The target is a metal-binding protein from Legionella israelensis.

Target sequence: MMRLNLKELVDKPEKLTTTIEIKDRLPVHITQSCSVQVTYHVEMIDDIYLVHLNTEAGLNICCLRCMREVVIPYKNSTSIAVCQNDVKAEQMLMNYECIVSPSAIIDLTEIVTDELHLYSSQYHLNSGECNVDFG

Starting minibinder sequence: QKIFSKNVKQKDKNTKVKIDVEYDKKGTLPVLVYVRDTKKQSLLPVLGPIEAKLENGILEFELPKDAKPFTVKAKILQ

Predicted structure:
């Protein structure tokens, strides 16, 4: 579990990198726990914390097209506005994806796990490598 | 695979979600839906996939009546 205190991070000018092991709540197509490298930094904009994440991993997946296991590269970039309350979040939703955290503490592991559900491929990235001769 | 998002005000009682999209197919499409409420930082899957209708650039689907989402994300499977 990796949690970020955004109040402490907003004063740092440099991007920080950490590695997170994710083994819980993985999407069904990811067949093994994964080690995910996350580079992050936090800025203050309009009284909210804007969190920028860059995520990289090698993922073991079961390709849903051919049902064979393959290791694929994964990369994702996202920005999330962390707001103190619902009212502020509703104002910022026109421009950002929002999370409400009155304490300005976020669970980086849970956020990256969510992104695996949304953005990780369920298939071979190169369809030519996909063995589908089970006609 | 395309993911479309919509932020929903907590005060709405309507379980029907409509999202403006740009997508090259239309008609009835299977979607996976994830929701976040203001009490949780994680996106939680709605039991899926569910049927969504895409017509005139609007993707439409129904959430369970007990869903009270703040953020809704729909992943079109085809």
């Amino acid at each position: 579990m990796m949690r970020l205190n955004l109040k402490e991070l907003v004063d740092k000018p440099e991007k920080l990198t950490t590695t997170i092991e994710i083994k819980d709540r993985l999407p069904v197509h990811i067949t093994q726990s994964c080690s995910v490298q996350v580079t992050y930094h936090v800025e203050m904009i309009d009284d909210i914390y804007l969190v920028h994440l860059n995520t990289e991993a090698g993922l073991n997946i079961c390709c849903l097209r051919c049902m064979r296991e393959v290791v694929i590269p994964y990369k994702n970039s996202t920005s999330i506005a962390v707001c103190q309350n619902d009212v502020k979040a509703e104002q910022m939703l026109m421009n950002y994806e929002c999370i409400v955290s009155p304490s300005a503490i976020i669970d980086l592991t849970e956020i990256v796990t969510d992104e695996l559900h949304l953005y990780s491929s369920q298939y071979h990235l190169n369809s030519g490598e996909c063995n589908v001769d089970f006609g | 695979q395309k993911i479309f998002s919509k932020n929903v005000k907590q005060k709405d009682k309507n379980t029907k979600v409509k999202i403006d999209v740009e997508y090259d197919k239309k008609g009835t499409l299977p979607v996976l839906v994830y929701v976040r409420d203001t009490k949780k930082q994680s996106l939680l899957p709605v039991l899926g996939p569910i049927e969504a209708k895409l017509e005139n650039g609007i993707l439409e689907f129904e959430l369970p009546k007990d869903a009270k989402p703040f953020t809704v994300k729909a992943k079109i499977l085809q």

All structures and effects on binding described here come from computation, not experiment.

The first candidate changes the binder's Q to N at position 1 and P to L at position 69. Predicted binding is improved. N1 gives up a hydrogen bond to target Q122. On the sixth strand, where P69 has no stable contact, L69 lies against target D86, E90 and L93. Leucine can cover both L93 and the aliphatic stems of the acidic residues, which probably contributes, although neighbouring contacts also shift. This candidate becomes the reference.

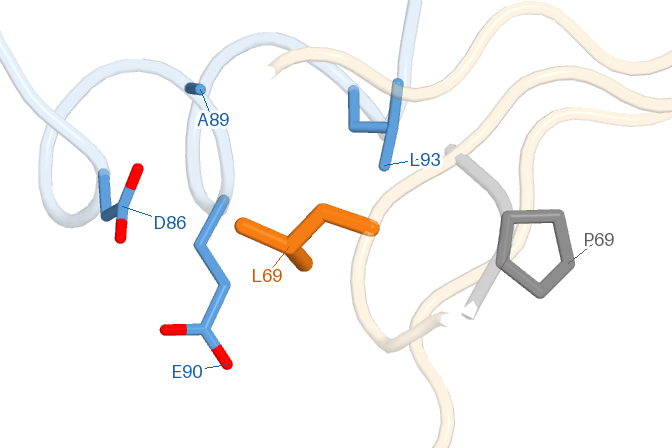
P to L at position 69 near target D86, A89, E90 and L93, with the old binder overlaid on the new pose, the old side chain gray, the new orange and target residues blue. In every panel, a dashed line is a polar contact in that particular model; the discussion ignores those that don't recur across predictions.

Changing V to K at position 8 and L to F at position 69 reduces predicted binding. Either residue at binder position 8 only grazes target L93. F69 loses the leucine's hold on the target helix, suggesting that a rigid ring fits here less well than a branched chain.

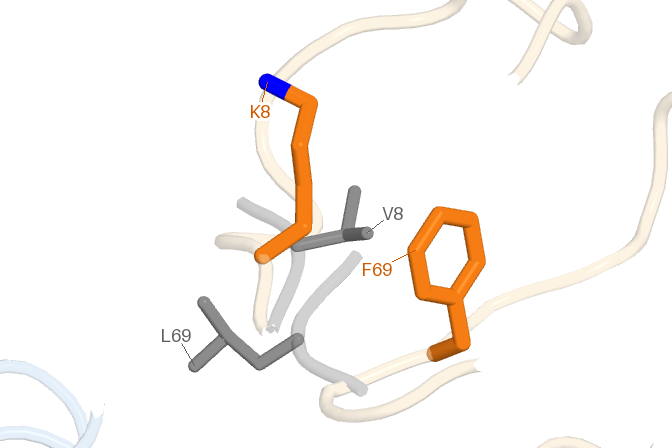
V to K at position 8 and L to F at position 69, with the old binder overlaid on the new pose.

With N to Q at position 7 and Q to I at position 41, predicted binding is greatly reduced. In the reference, N7 on the binder's first strand hydrogen-bonds to the target backbone at L93 and Y96, while the loop residue Q41 does so at I105 and D107 and rests against I99 and I106. The longer Q7 retains only packing on L93, and nonpolar I41 only packing on D107. Both sets of hydrogen bonds disappear together, so their costs cannot be separated.

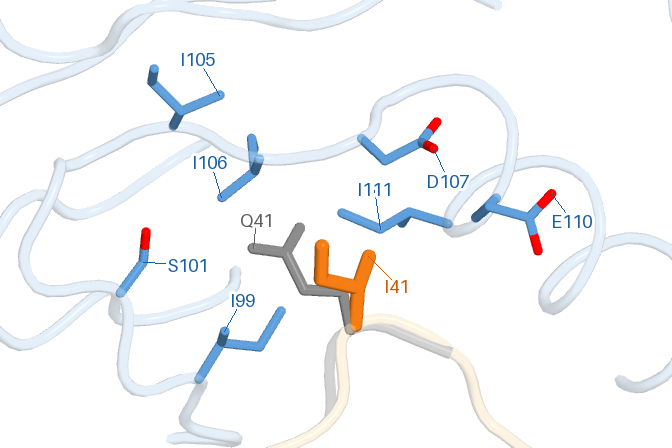
Q to I at position 41, with target I99, I105, I106 and D107.

The next candidate pairs Q to Y at position 41 with L to F at position 69. Predicted binding falls sharply. Y41 spreads over target I99, I105, I106 and D107, but keeps only the hydrogen bond to I105, and F69 again finds no lasting contact. The loss exceeds that of the earlier F69 candidate, hinting that broader packing is a poor substitute for the glutamine amide.

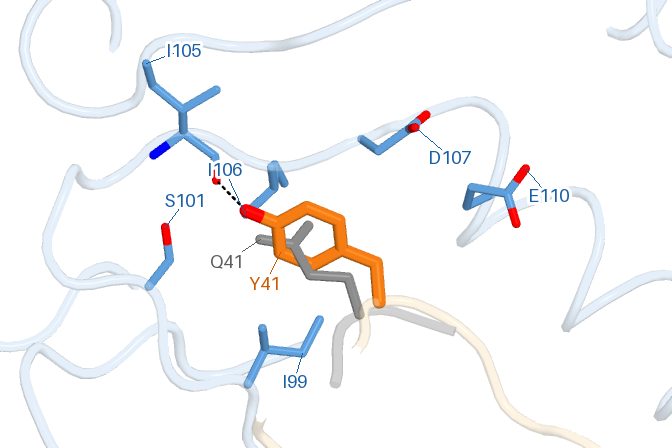
Q to Y at position 41, with target I99, I105, I106 and D107.

A large reduction in predicted binding follows N to K at position 7 and L to N at position 69. K7 reaches along target L93, M94 and Y96 without making the asparagine's hydrogen bonds. N69 touches only E90. The binder thus trades away a polar anchor and a hydrophobic contact on the same stretch of target, and both may matter.

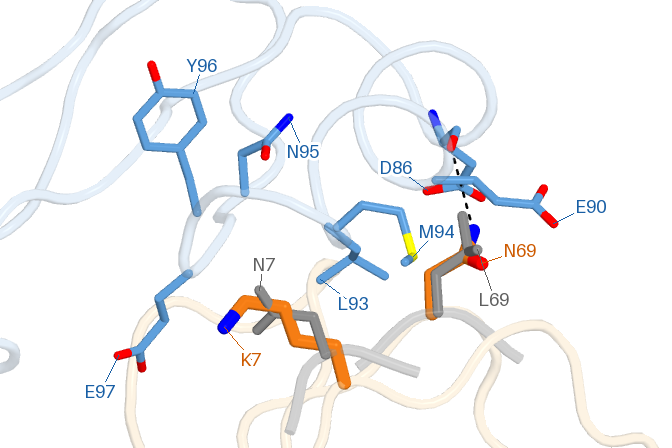
N to K at position 7 and L to N at position 69, with target E90, L93, M94 and Y96.

Changing N to S at position 7 and K to W at position 40 greatly reduces predicted binding. S7 still contacts target L93 and bonds to its backbone, but the bond to Y96 is gone. Binder position 40, in a loop, only brushes target I99 before and after. A short hydroxyl side chain seems unable to bridge two backbone sites as the amide does, though the tryptophan may have its own cost.

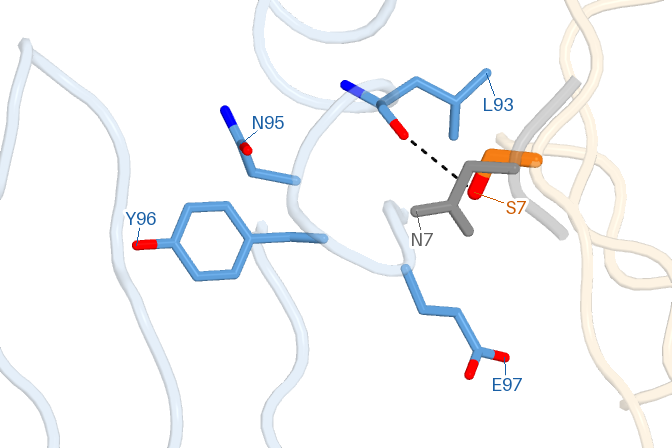
N to S at position 7, with target L93 and Y96.

For K to P at position 18 with L to N at position 69, predicted binding is reduced. Binder position 18, on the second strand, makes no stable target contact in either form. N69 touches target E90 and L93 but not D86, and its polar amide is a poorer partner for L93 than leucine. Proline could also disturb the strand. The milder loss than with K7 and N69 suggests that replacing N7 is costly in that earlier pair.

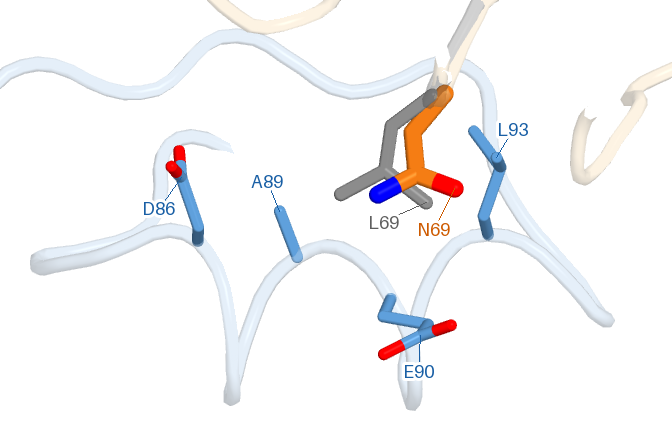
L to N at position 69, with target D86, E90 and L93.

Predicted binding is greatly reduced by L to M at position 43 together with L to W at position 69. In the reference, the loop residue L43 rests on target D114 and L118, and its backbone hydrogen-bonds to D114. The candidate cannot be placed reliably on the target, so its contacts offer no explanation. A poor fit of bulky W69 would be consistent with the phenylalanine results.

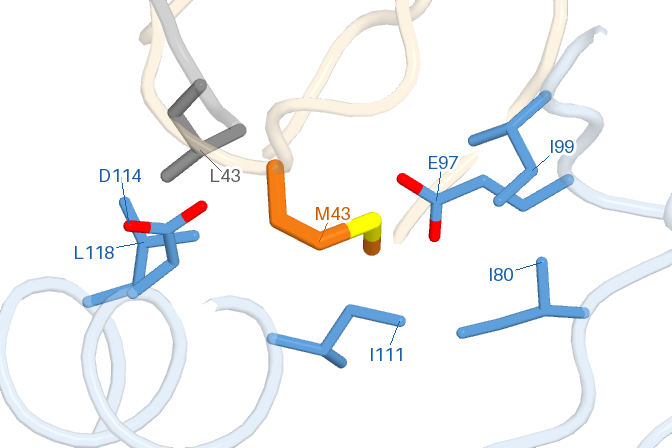
L to M at position 43, with target D114 and L118 among the surrounding residues.

The changes T to Q at position 38 and L to F at position 69 lower predicted binding steeply. The reference's loop residue T38 fits against target L93 and C98 and forms a backbone-to-backbone hydrogen bond with V100. Q38 merely skims D86 and V100, F69 is again disengaged, and binder R36 loses its salt bridge to target D114. A long polar side chain appears ill suited to the hydrophobic patch around position 38.

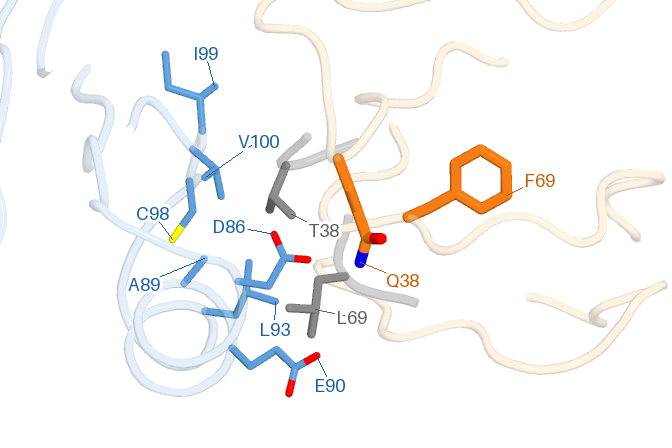
T to Q at position 38 and L to F at position 69, with target D86, L93, C98 and V100.

Changing T to V at position 38 and L to P at position 47 improves predicted binding. Valine has threonine's branched shape with a methyl in place of the hydroxyl. V38 preserves the backbone bond to target V100 and extends its packing to A89, L93, C98 and V100. This nonpolar match is a plausible source of the gain, which comes despite lost contacts from binder R36 to D114 and binder L43 to L118. Position 47 makes no stable target contact, but proline might help by stiffening its loop. Both changes enter the reference.

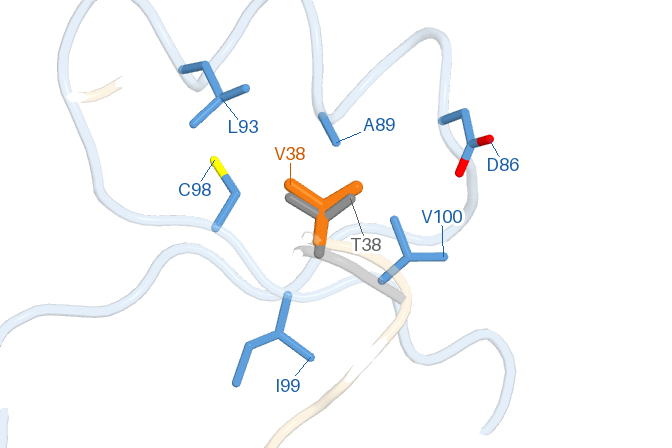
T to V at position 38, with target A89, L93, C98 and V100.

With N to Y at position 7 and Q to L at position 41, predicted binding drops far below that of the new reference. No trustworthy pose emerges. Both of the binder amides that bond to the target backbone are removed, a likely cause that cannot be checked against new contacts.

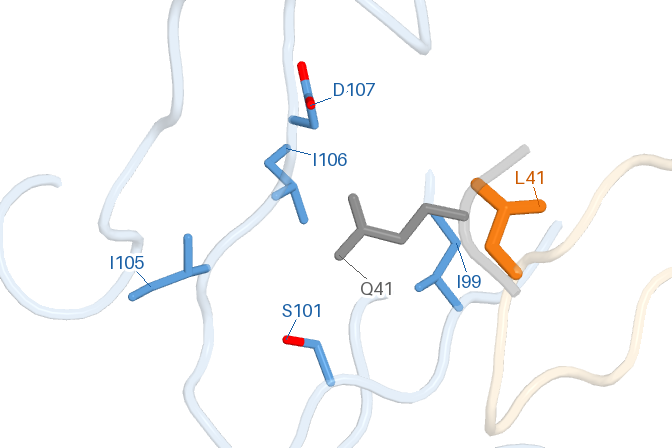
Q to L at position 41, overlaid on the earlier design's pose, with target I99, I105, I106 and D107.

Predicted binding is essentially unchanged by S to R at position 42 and Q to N at position 78. The loop residue S42 lies at the fringe of target E110 and D114, and R42 forms salt bridges with both. It also approaches the positively charged target R25, whose repulsion may offset the attraction. The binder's terminal position 78 has no stable contact either way. The reference is retained.

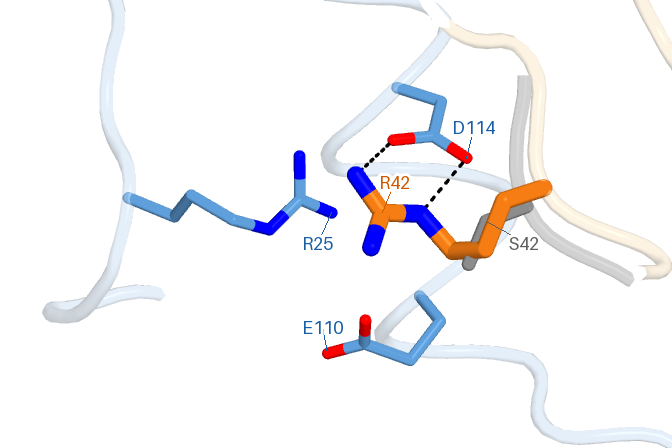
S to R at position 42, with target R25, E110 and D114.

Combining S to R at position 42 with V to Y at position 46 leaves predicted binding about the same. R42 again pairs with target E110 and D114 close to R25, while binder loop position 46 stays unengaged. The repeated result suggests that salt bridges in this mixed-charge setting bring little net benefit, and neither change is kept.

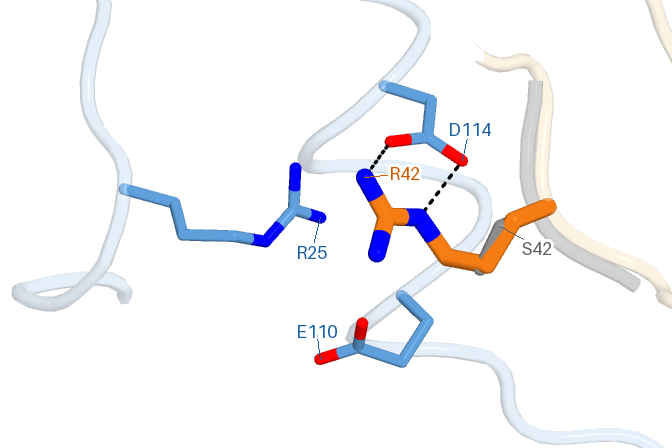
S to R at position 42, beside target R25, E110 and D114.

The changes Q to E at position 41 and K to Q at position 75 reduce predicted binding. E41 keeps contact with target I99 and a backbone bond at D107, but loses I105 and I106. This makes chemical sense, since a carboxylate accepts hydrogen bonds but cannot donate them as an amide does. On the binder's sixth strand, Q75 also gives up the lysine's packing and backbone bond at target L118. Either loss could contribute.

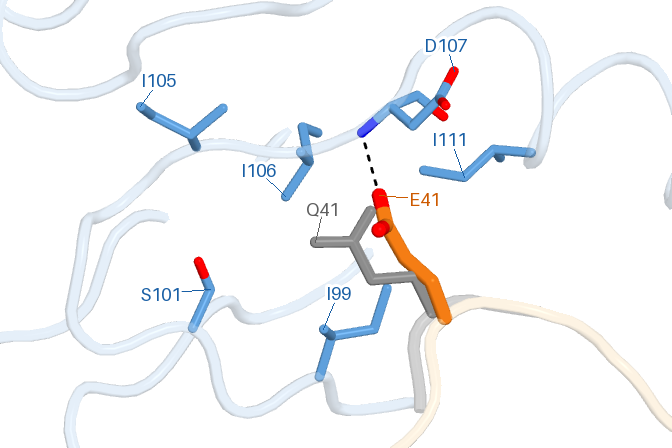
Q to E at position 41, with target I99, I105, I106 and D107.

Predicted binding declines with K to E at position 40 and K to R at position 73. Like the lysine, R73 on the sixth strand forms a salt bridge with target E97, lies against L118 and hydrogen-bonds to Y119. Binder position 40 still only grazes target I99. The contacts do not explain the result, although E40 brings negative charge toward an acidic target surface.

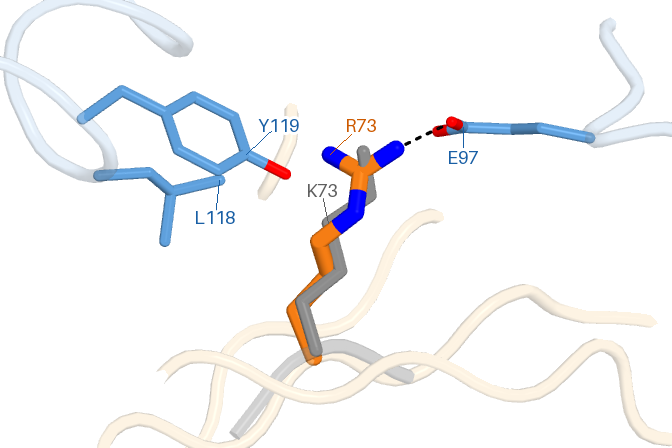
K to R at position 73, with target E97, L118 and Y119.

Changing N to F at position 7 and K to L at position 40 brings a large reduction in predicted binding. F7 touches target L93, but its ring cannot supply the hydrogen bonds to L93 and Y96. L40 loses a marginal contact with I99, and several other contacts rearrange. The missing amide is the likelier cause, given the other replacements of N7.

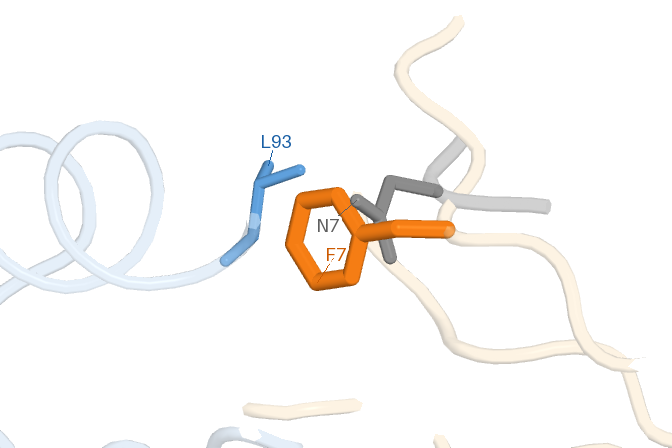
N to F at position 7 beside target L93, with the old binder overlaid on the new pose.

For N to I at position 7 with Q to Y at position 41, predicted binding is much reduced. I7 offers only packing on target L93. Y41 covers I99, I106, D107 and E110 and bonds to the I105 backbone, but again lacks the bond to D107. The added surface does not appear to repay the lost hydrogen bonds.

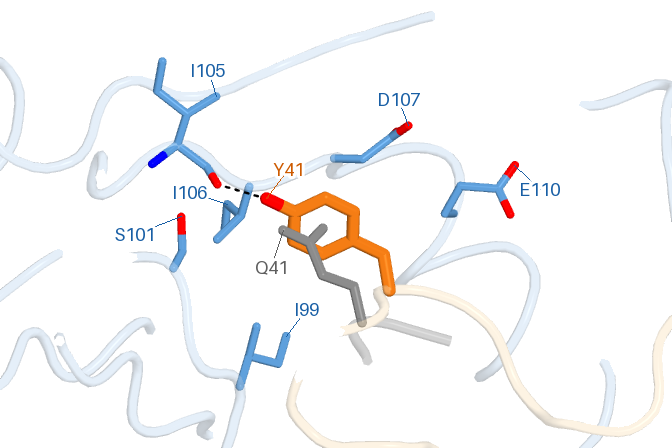
Q to Y at position 41, with target I99, I105, I106, D107 and E110.

The changes Y to F at position 34 and Q to A at position 41 reduce predicted binding. F34, on the binder's third strand, retains the tyrosine's contact with target L118. A41 is too short to do more than brush I99 and D114, and both backbone bonds vanish, which probably explains the loss. It is milder than in candidates with I, L or Y here, though those carry other damaging-looking changes.

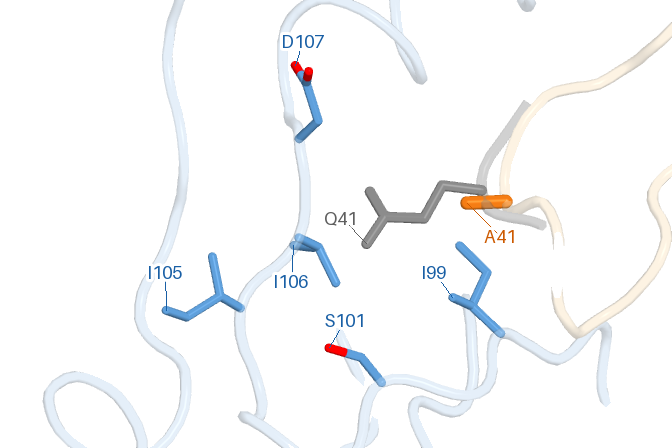
Q to A at position 41, with target I99, I105, I106 and D107.

The best design overall carries Q to N at position 1, T to V at position 38, L to P at position 47 and P to L at position 69. Its predicted binding is greatly improved over the start, and its interface is modelled with confidence.

Final sequence: NKIFSKNVKQKDKNTKVKIDVEYDKKGTLPVLVYVRDVKKQSLLPVPGPIEAKLENGILEFELPKDAKLFTVKAKILQ

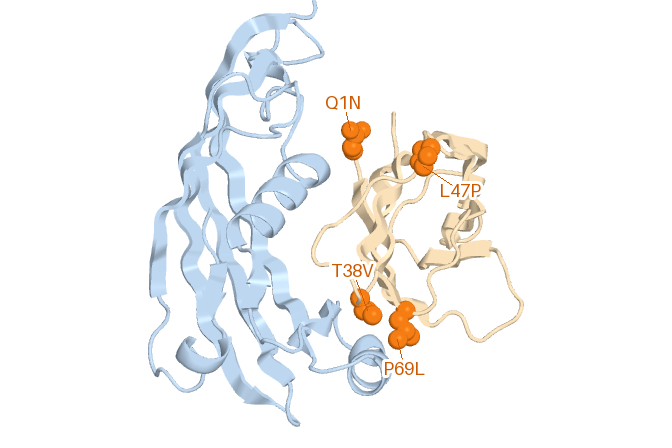
The final complex, with the target pale blue, the binder pale orange and side chains that differ from the start as orange spheres.

For this target, the predictions favor two amide anchors on the binder: N7 for the target backbone at L93 and Y96, and Q41 for the backbone at I105 and D107. Every candidate replacing either has reduced predicted binding, even when the substitute touches more surface. They also favor aliphatic side chains around target L93, with a compact valine at binder position 38 and leucine at 69. Because changes always come in pairs, these assignments are inferences.

Around target E97, D114, L118 and Y119, the modelled interface draws support from the binder's basic R36, K73 and K75 and from I3, Y34 and L43. The predictions argue against a long polar residue at position 38 and against aromatic rings or asparagine at 69, and they show no reward for arginine at 42, where the target's acidic partners sit beside its own R25.